A glutamate lay in a loop beside a largely hydrophobic patch of YkuS, a UPF0180 protein from Bacillota, where a 118-residue nanobody was modelled and then mutated. Every structure and binding outcome described here was predicted by computation, and none was measured.

The target sequence, possibly one domain of the protein, was: MAKRIAVEDDLKHVQEYLRHNGYEVVPLNASTQLDTCDCCVISGVDKDVMGMQNIDTGAPVISAKGQTVEEVYRAVQERAGT

The starting nanobody was: EVQLVESGGGLVQPGGSLRLSCAASGYTFGIYLVGWYRQAPGKGREFVAAILWNGRIEYADSVKGRFTISRDNSKNTVYLQMNSLRAEDTAVYYCAALVVGRNLRWYWGQGTQVTVSS

The two are predicted to dock like this:
Amino acid sequence: MAKRIAVEDDLKHVQEYLRHNGYEVVPLNASTQLDTCDCCVISGVDKDVMGMQNIDTGAPVISAKGQTVEEVYRAVQERAGT
Amino acid sequence: EVQLVESGGGLVQPGGSLRLSCAASGYTFGIYLVGWYRQAPGKGREFVAAILWNGRIEYADSVKGRFTISRDNSKNTVYLQMNSLRAEDTAVYYCAALVVGRNLRWYWGQGTQVTVSS
């Protein structure tokens, strides 16, 4: 069963790596239906925010900032796998 | 909790202009994307315009050249300037934001009606 991962549109290398490893990858953009995604991968936000904000629902966030593609892949496995 | 409040809608003749505003209320939060969507009667909600976290701006093809999105970060306000309005622009316009915390989630305003009719 393929997990669906929303990945920031500009992170093409991450998108390709996840697809190659069996994930269904959708670009994260203005039309993305997050309720169908198991997690999302992003590299930034418009402001620096304090660590973890308590948003209890929605797609879990994995930051690609400062991580290799392999580190992101392992984080996706942990969050999207059960 | 993030709240978005739209204003500026109304009735306007074809060829007219309106400016919509969206005020975000609350404390500090990270936004991945903020923008405008619209829904005409009996149709699905469609994308109009957005500003991404890195400042990149995107428009739907149907409004490009007529609508301009902008924002004032000091006031947490996003604007949509709508020029050369047409009957097909008639819709409820929603402000929406993808907000980042442990999860990524859409937040929606309640909408403001724009009616373009002679």
């Amino acid at each position: 069963m393929a997990k669906r991962i929303a990945v920031e549109d500009d992170l093409k290398h991450v998108q390709e790596y996840l697809r190659h490893n069996g994930y269904e990858v959708v670009p994260l953009n203005a039309s993305t239906q997050l309720d169908t995604c198991d997690c999302c991968v992003i590299s930034g936000v418009d402001k620096d925010v304090m660590g973890m904000q308590n948003i209890d629902t929605g797609a879990p966030v994995i930051s690609a900032k400062g991580q290799t593609v392999e580190e992101v892949y392992r984080a996706v496995q942990e969050r999207a796998g059960t | 909790e993030v709240q978005l409040v739209e204003s500026g809608g109304g009735l306007v003749q074809p060829g007219g202009s309106l400016r919509l505003s969206c005020a975000a209320s609350g404390y500090t939060f990270g936004i991945y994307l903020v923008g405008w969507y619209r829904q005409a009667p009996g149709k699905g909600r469609e994308f109009v315009a957005a500003i991404l976290w890195n400042g990149r701006i995107e428009y739907a093809d149907s409004v490009k050249g007529r609508f301009t999105i902008s924002r004032d970060n000091s006031k947490n306000t996003v604007y949509l300037q709508m020029n050369s309005l047409r009957a097909e622009d008639t819709a409820v316009y929603y402000c929406a934001a993808l907000v980042v915390g442990r999860n990524l989630r859409w937040y929606w305003g309640q909408g403001t009606q724009v009616t373009v009719s002679s």

Residues are numbered sequentially along each chain, without an antibody numbering scheme. In the starting model, Y32 of the nanobody's CDR1 hydrogen-bonded to that glutamate, target E8. From CDR2, W53 lay against target E8 and G44 to D46, while CDR3 covered hydrophobic side chains and paired with the backbone of target Q53, A59 and V61. Each variant was built on, and compared with, the best design so far, called the reference.

The variant carrying L33P in CDR1 and V100I in CDR3 was predicted to impair binding severely. L33 had rested on target A30, and V100 on target I42, V45 and V61, but the variant could not be placed with confidence. Proline restricts the backbone and isoleucine needs more room than valine, so either might have been responsible.

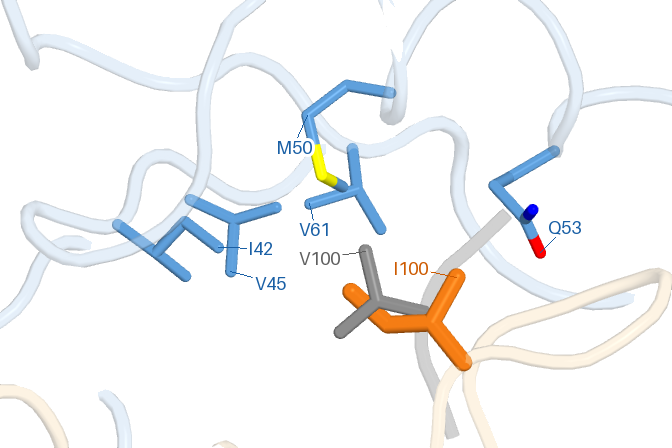
V100I is shown with target I42, V45, M50, Q53 and V61; in the close-ups, old side chains are gray, new ones orange and target residues blue. Dashes in these pictures mark polar contacts in a single prediction; the discussion ignores those that don't recur across predictions.

G101Y, in CDR3, was predicted to impair binding greatly. The glycine had only grazed target Q53, I55 and V61, yet its replacement left no reliable pose. The loop may have needed the small size or backbone freedom of glycine here.

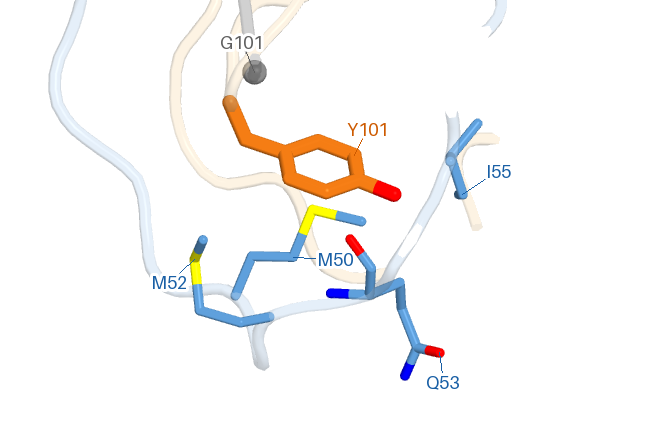
G101Y is shown with target M50, M52, Q53 and I55.

Together, N54T in CDR2 and L104A in CDR3 were predicted to improve binding. Nanobody residue 54 lost a faint contact with target D10. A104 kept the backbone hydrogen bond to target A59 but gave up the leucine's packing on L28, L34 and C40, while nanobody L98 gained contact with target L28. These contacts did not readily explain the gain, and neither mutation could be credited alone. Both entered the reference.

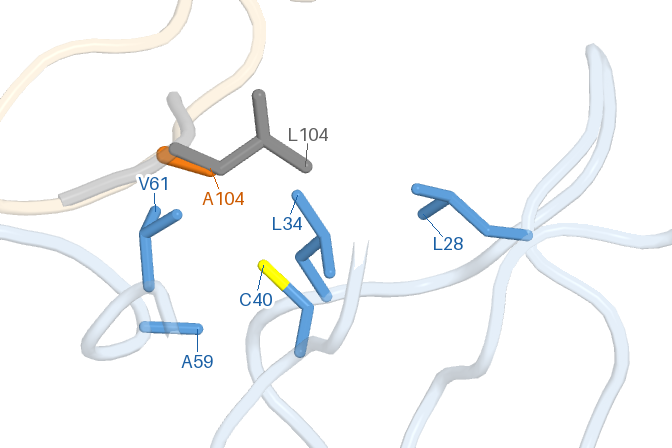
L104A is shown with target L28, L34, C40, A59 and V61.

Y32N, in CDR1, was predicted to impair binding. The tyrosine had hydrogen-bonded to target E8 and packed on E8, L28 and I42, whereas the asparagine merely brushed Q53. Nanobody I31 also lost its hydrogen bonds to target D46. In this setting, the short amide apparently could not replace a ring that offered both polar and hydrophobic contact.

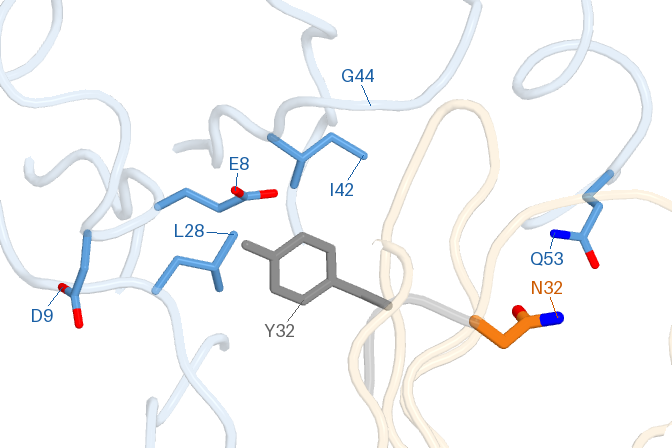
Y32N is shown with target E8, D9, L28, I42, G44 and Q53.

Combining Y32T with R105T in CDR3 was predicted to impair binding sharply. Besides the tyrosine, this removed an arginine that packed on target I55 and hydrogen-bonded to T57. No dependable pose emerged, perhaps because threonine lacked the reach needed at one or both positions.

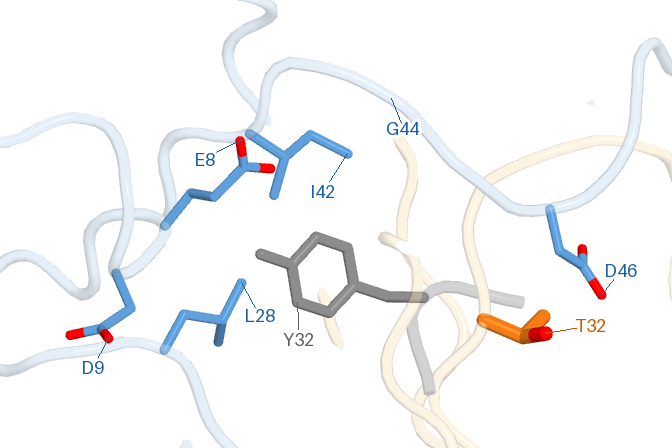
Y32T is shown with target E8, D9, L28, I42, G44 and D46, with the variant laid onto the earlier design's pose.

The CDR3 mutations G101I and N103Q were predicted to impair binding severely. N103 had hydrogen-bonded to the backbone of target I55 and lain along T57, G58 and A59, but the new complex was too uncertain to interpret. The result was consistent with a need for glycine at 101, although the glutamine's part remained unknown.

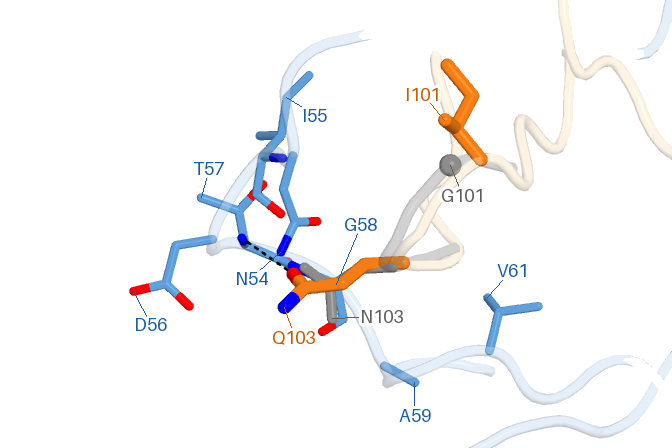
N103Q and G101I are shown with target N54 through A59 and V61.

W53I in CDR2, paired with G101H, was predicted to impair binding greatly. The tryptophan had covered target S43 through D46, and the variant found no convincing pose. Losing that broad ring and crowding position 101 were both plausible causes.

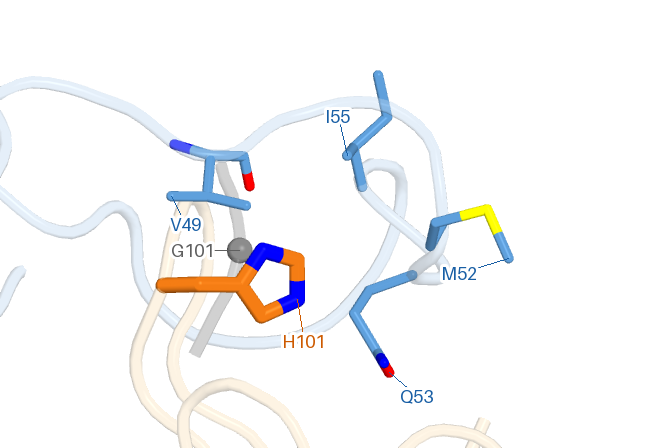
G101H is shown with target V49, M52, Q53 and I55.

W53R with N103R was predicted to impair binding. R103 spread along target I55 through P60 and hydrogen-bonded to the G58 backbone, but R53 scarcely touched the loop that tryptophan had covered. Target D46 also lost its hydrogen bonds to nanobody I31 and its salt bridge to framework R71. A flexible, charged chain may have suited this loop less well than a flat ring.

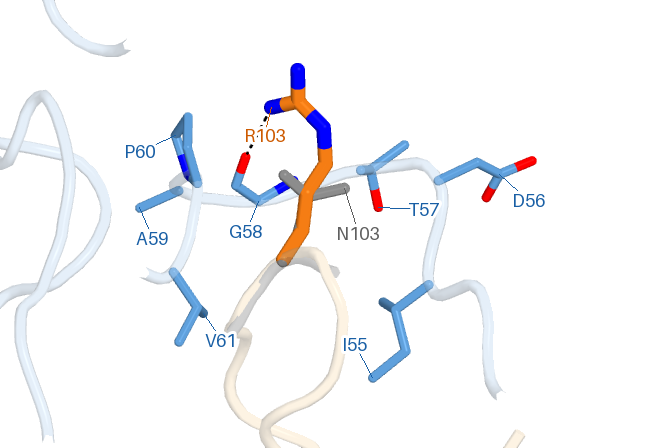
N103R is shown with target I55 through V61.

The pair W53V and R105Y was predicted to impair binding. V53 made no consistent contact, and Y105 only skimmed target I55, T57 and G58, without the arginine's hydrogen bond. Nanobody I31 and R71 again released target D46. New contacts with target M50 and Q53 apparently did not compensate.

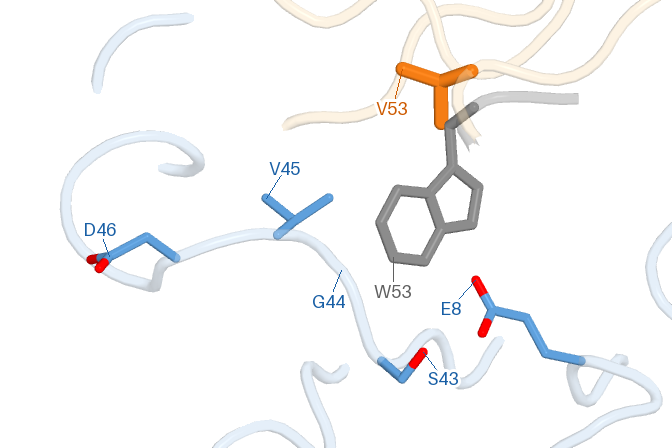
W53V is shown with target E8 and S43 through D46.

In CDR3, R102K and R105F were together predicted to impair binding. K102 kept the backbone pairing with target V61 but lost that with M52, along with packing on Q53. F105 still lay on target I55, but a phenyl ring could not supply the hydrogen bond to T57. Either loss might have mattered.

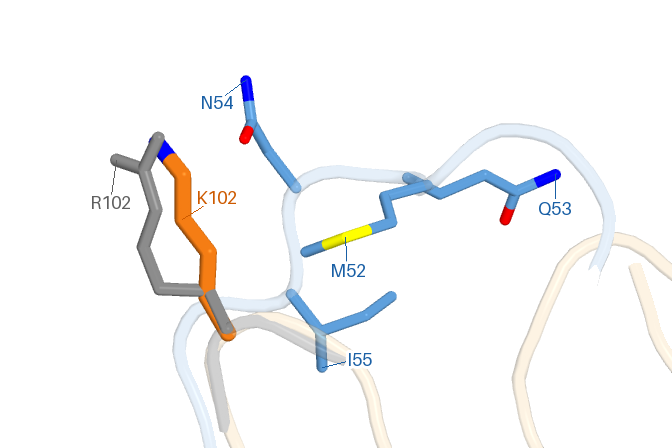
R102K is shown with target M52 through I55.

R56H in CDR2, combined with G101N, was predicted to impair binding. The shorter, mostly neutral histidine lost the arginine's salt bridge to target D10. N101 hydrogen-bonded to the backbone of target Q53 and packed on I55, but neighbouring V100 lost contact with target I42. A side chain could thus be accommodated at 101, though possibly at the expense of nearby packing.

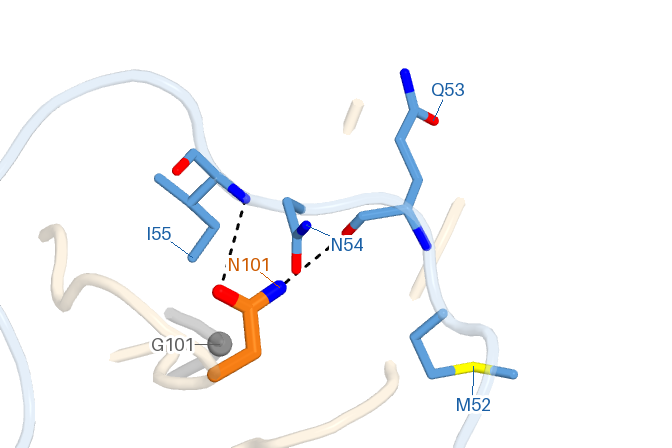
G101N is shown with target M52 through I55.

The single CDR2 mutation L52Y was predicted to improve binding. Leucine had made no lasting contact, whereas tyrosine packed on target N29 and hydrogen-bonded to the A30 backbone. Its length and hydroxyl group probably let it reach this loop, outweighing the loss of contacts between nanobody I31 and target D46 and between nanobody Y32 and target I42. Y52 joined the reference.

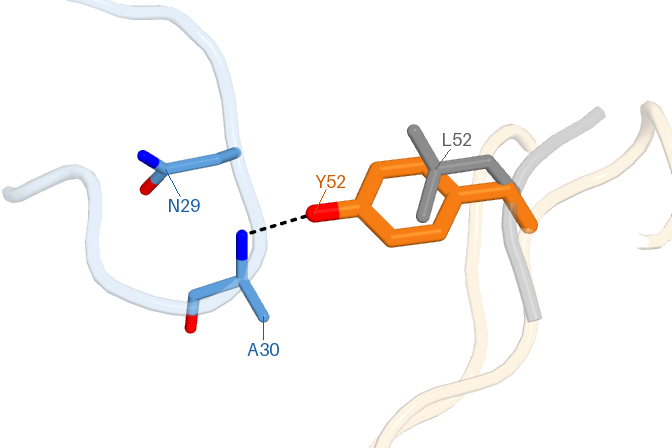
L52Y is shown with target N29 and A30.

Y32N with R102V was predicted to leave binding about the same. This time N32 hydrogen-bonded to target E8 and the G44 backbone, while V102 kept the backbone pairing with target V61 but lost that with M50. Unlike the earlier Y32N variant, this one retained a bond to E8, which may explain the tolerance. The reference was kept.

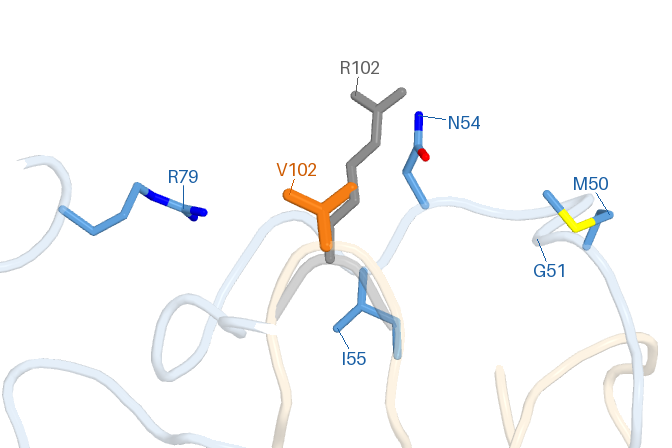
R102V is shown with target M50, G51, N54, I55 and R79.

G30W in CDR1, together with N103I, was predicted to impair binding. W30 gained packing on target I42, G44 and V45. I103 lay on target G58 through P60 and bonded through its backbone to Q53, but lost the hydrogen bond to I55, a residue that nanobody V99 also left. The added hydrophobic surface may not have repaid these losses.

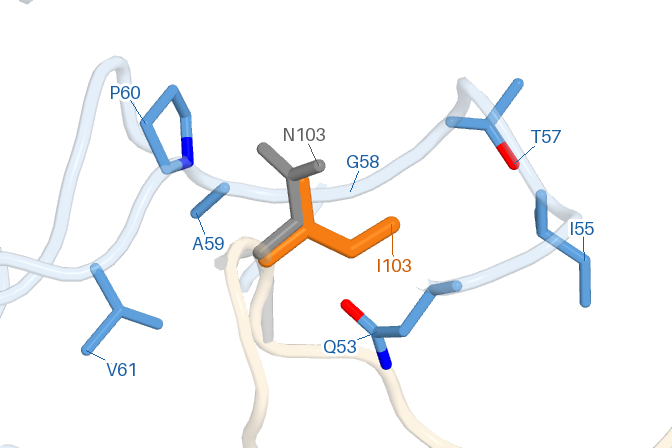
N103I is shown with target Q53, I55 and T57 through V61.

R105G alone was predicted to impair binding severely. The packing on target I55 and hydrogen bond to T57 gave way to a glancing contact with L34. The pose shifted, and nanobody V99 and V100 left target I55 and V45, respectively. The arginine therefore seemed to help hold CDR3 in place.

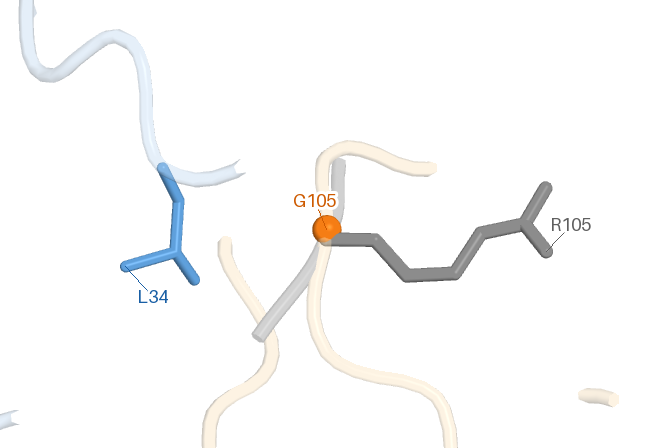
R105G is shown with target L34, with the old binder laid onto the new pose.

N103R by itself was predicted to have little effect on binding and was not retained. The arginine traded a hydrogen bond to the backbone of target I55 for one to G58 and lay along T57 through P60. This apparently even exchange suggested that W53R had caused the earlier loss, although the reference had since changed.

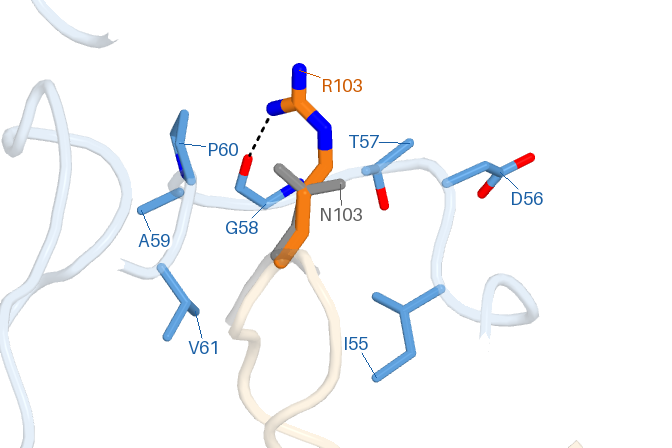
N103R is shown with target I55 through V61.

R102Y with N103R was predicted to leave binding essentially unchanged, so the reference stood. R103 again bonded to the target G58 backbone, and Y102 kept the pairing with V61, though not with M50. Because that pairing used main-chain atoms, it could presumably survive quite different side chains.

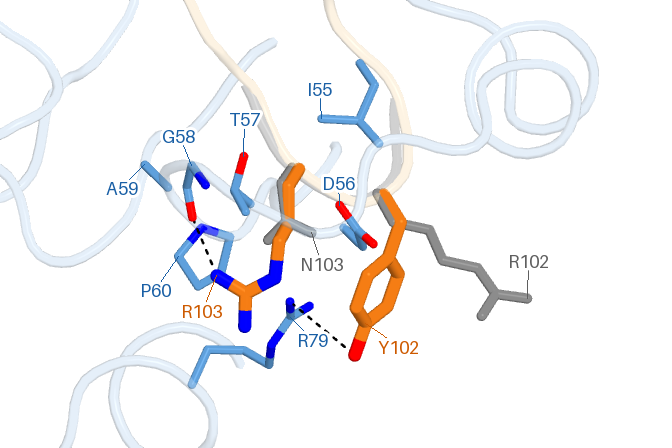
N103R and R102Y are shown with target I55 through P60 and R79.

N103H was predicted to make no appreciable difference to binding. Histidine preserved the hydrogen bond to the target I55 backbone and extended the packing to D56 and P60. Extra contact along this loop seemed to bring little, and the reference was unchanged.

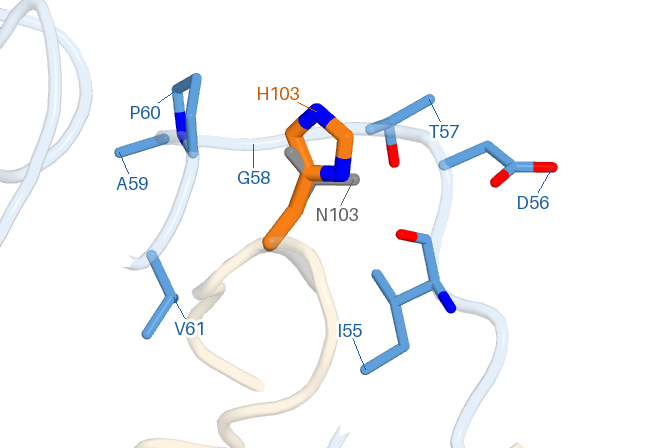
N103H is shown with target I55 through V61.

N103R combined with A104W was predicted to improve binding. Where alanine had offered only a backbone hydrogen bond to target A59, tryptophan packed on L34, D35, G58, A59 and V61. R103 bonded to the target G58 backbone, though it approached the like charge of R79. Since N103R alone had been neutral, the tryptophan probably supplied the gain. Size alone did not explain this position, as the earlier change from leucine had also accompanied an improvement. Both mutations were retained.

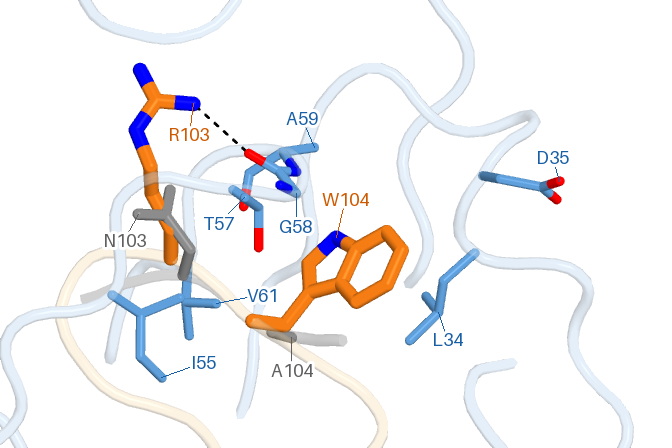
N103R and A104W are shown with target L34, D35, I55, T57, G58, A59 and V61.

This variant was the best overall, differing from the start by L52Y, N54T, N103R and L104W. It was predicted to bind far better than the starting nanobody, although its interface was modelled with only moderate confidence.

Its sequence was: EVQLVESGGGLVQPGGSLRLSCAASGYTFGIYLVGWYRQAPGKGREFVAAIYWTGRIEYADSVKGRFTISRDNSKNTVYLQMNSLRAEDTAVYYCAALVVGRRWRWYWGQGTQVTVSS

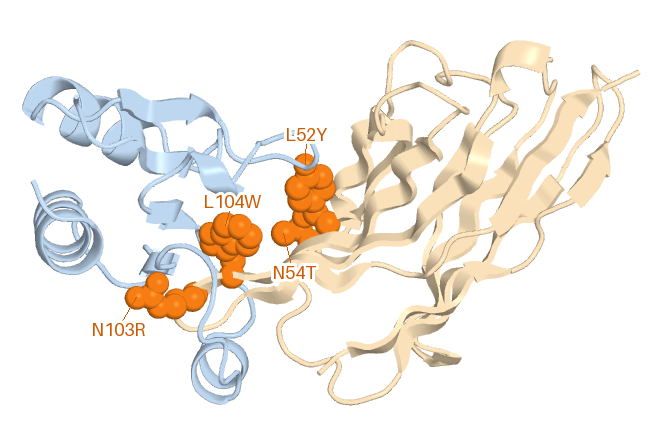
The final complex is shown with the target in pale blue, the binder in pale orange and side chains that differ from the start as orange spheres.

For this target, the predictions favored tyrosine at nanobody position 52, reaching target N29 and A30, and tryptophan at 104, alongside R103, covering the surface between target L34 and V61. They favored keeping R105 against target I55, glycine at 101, and a hydrogen-bond partner for target E8 at 32. W53 on target G44 and V45, and the hydrophobic V100 on target V45 and V61, also appeared worth preserving, though neither was mutated alone.

Position 102 tolerated valine or tyrosine while its backbone paired with target V61, and 103 accepted polar side chains able to bond to the target backbone. The changes to avoid, by these predictions, were bulk at 101, removal of the arginine at 105 and, less certainly, loss of the ring at 53 or proline at 33.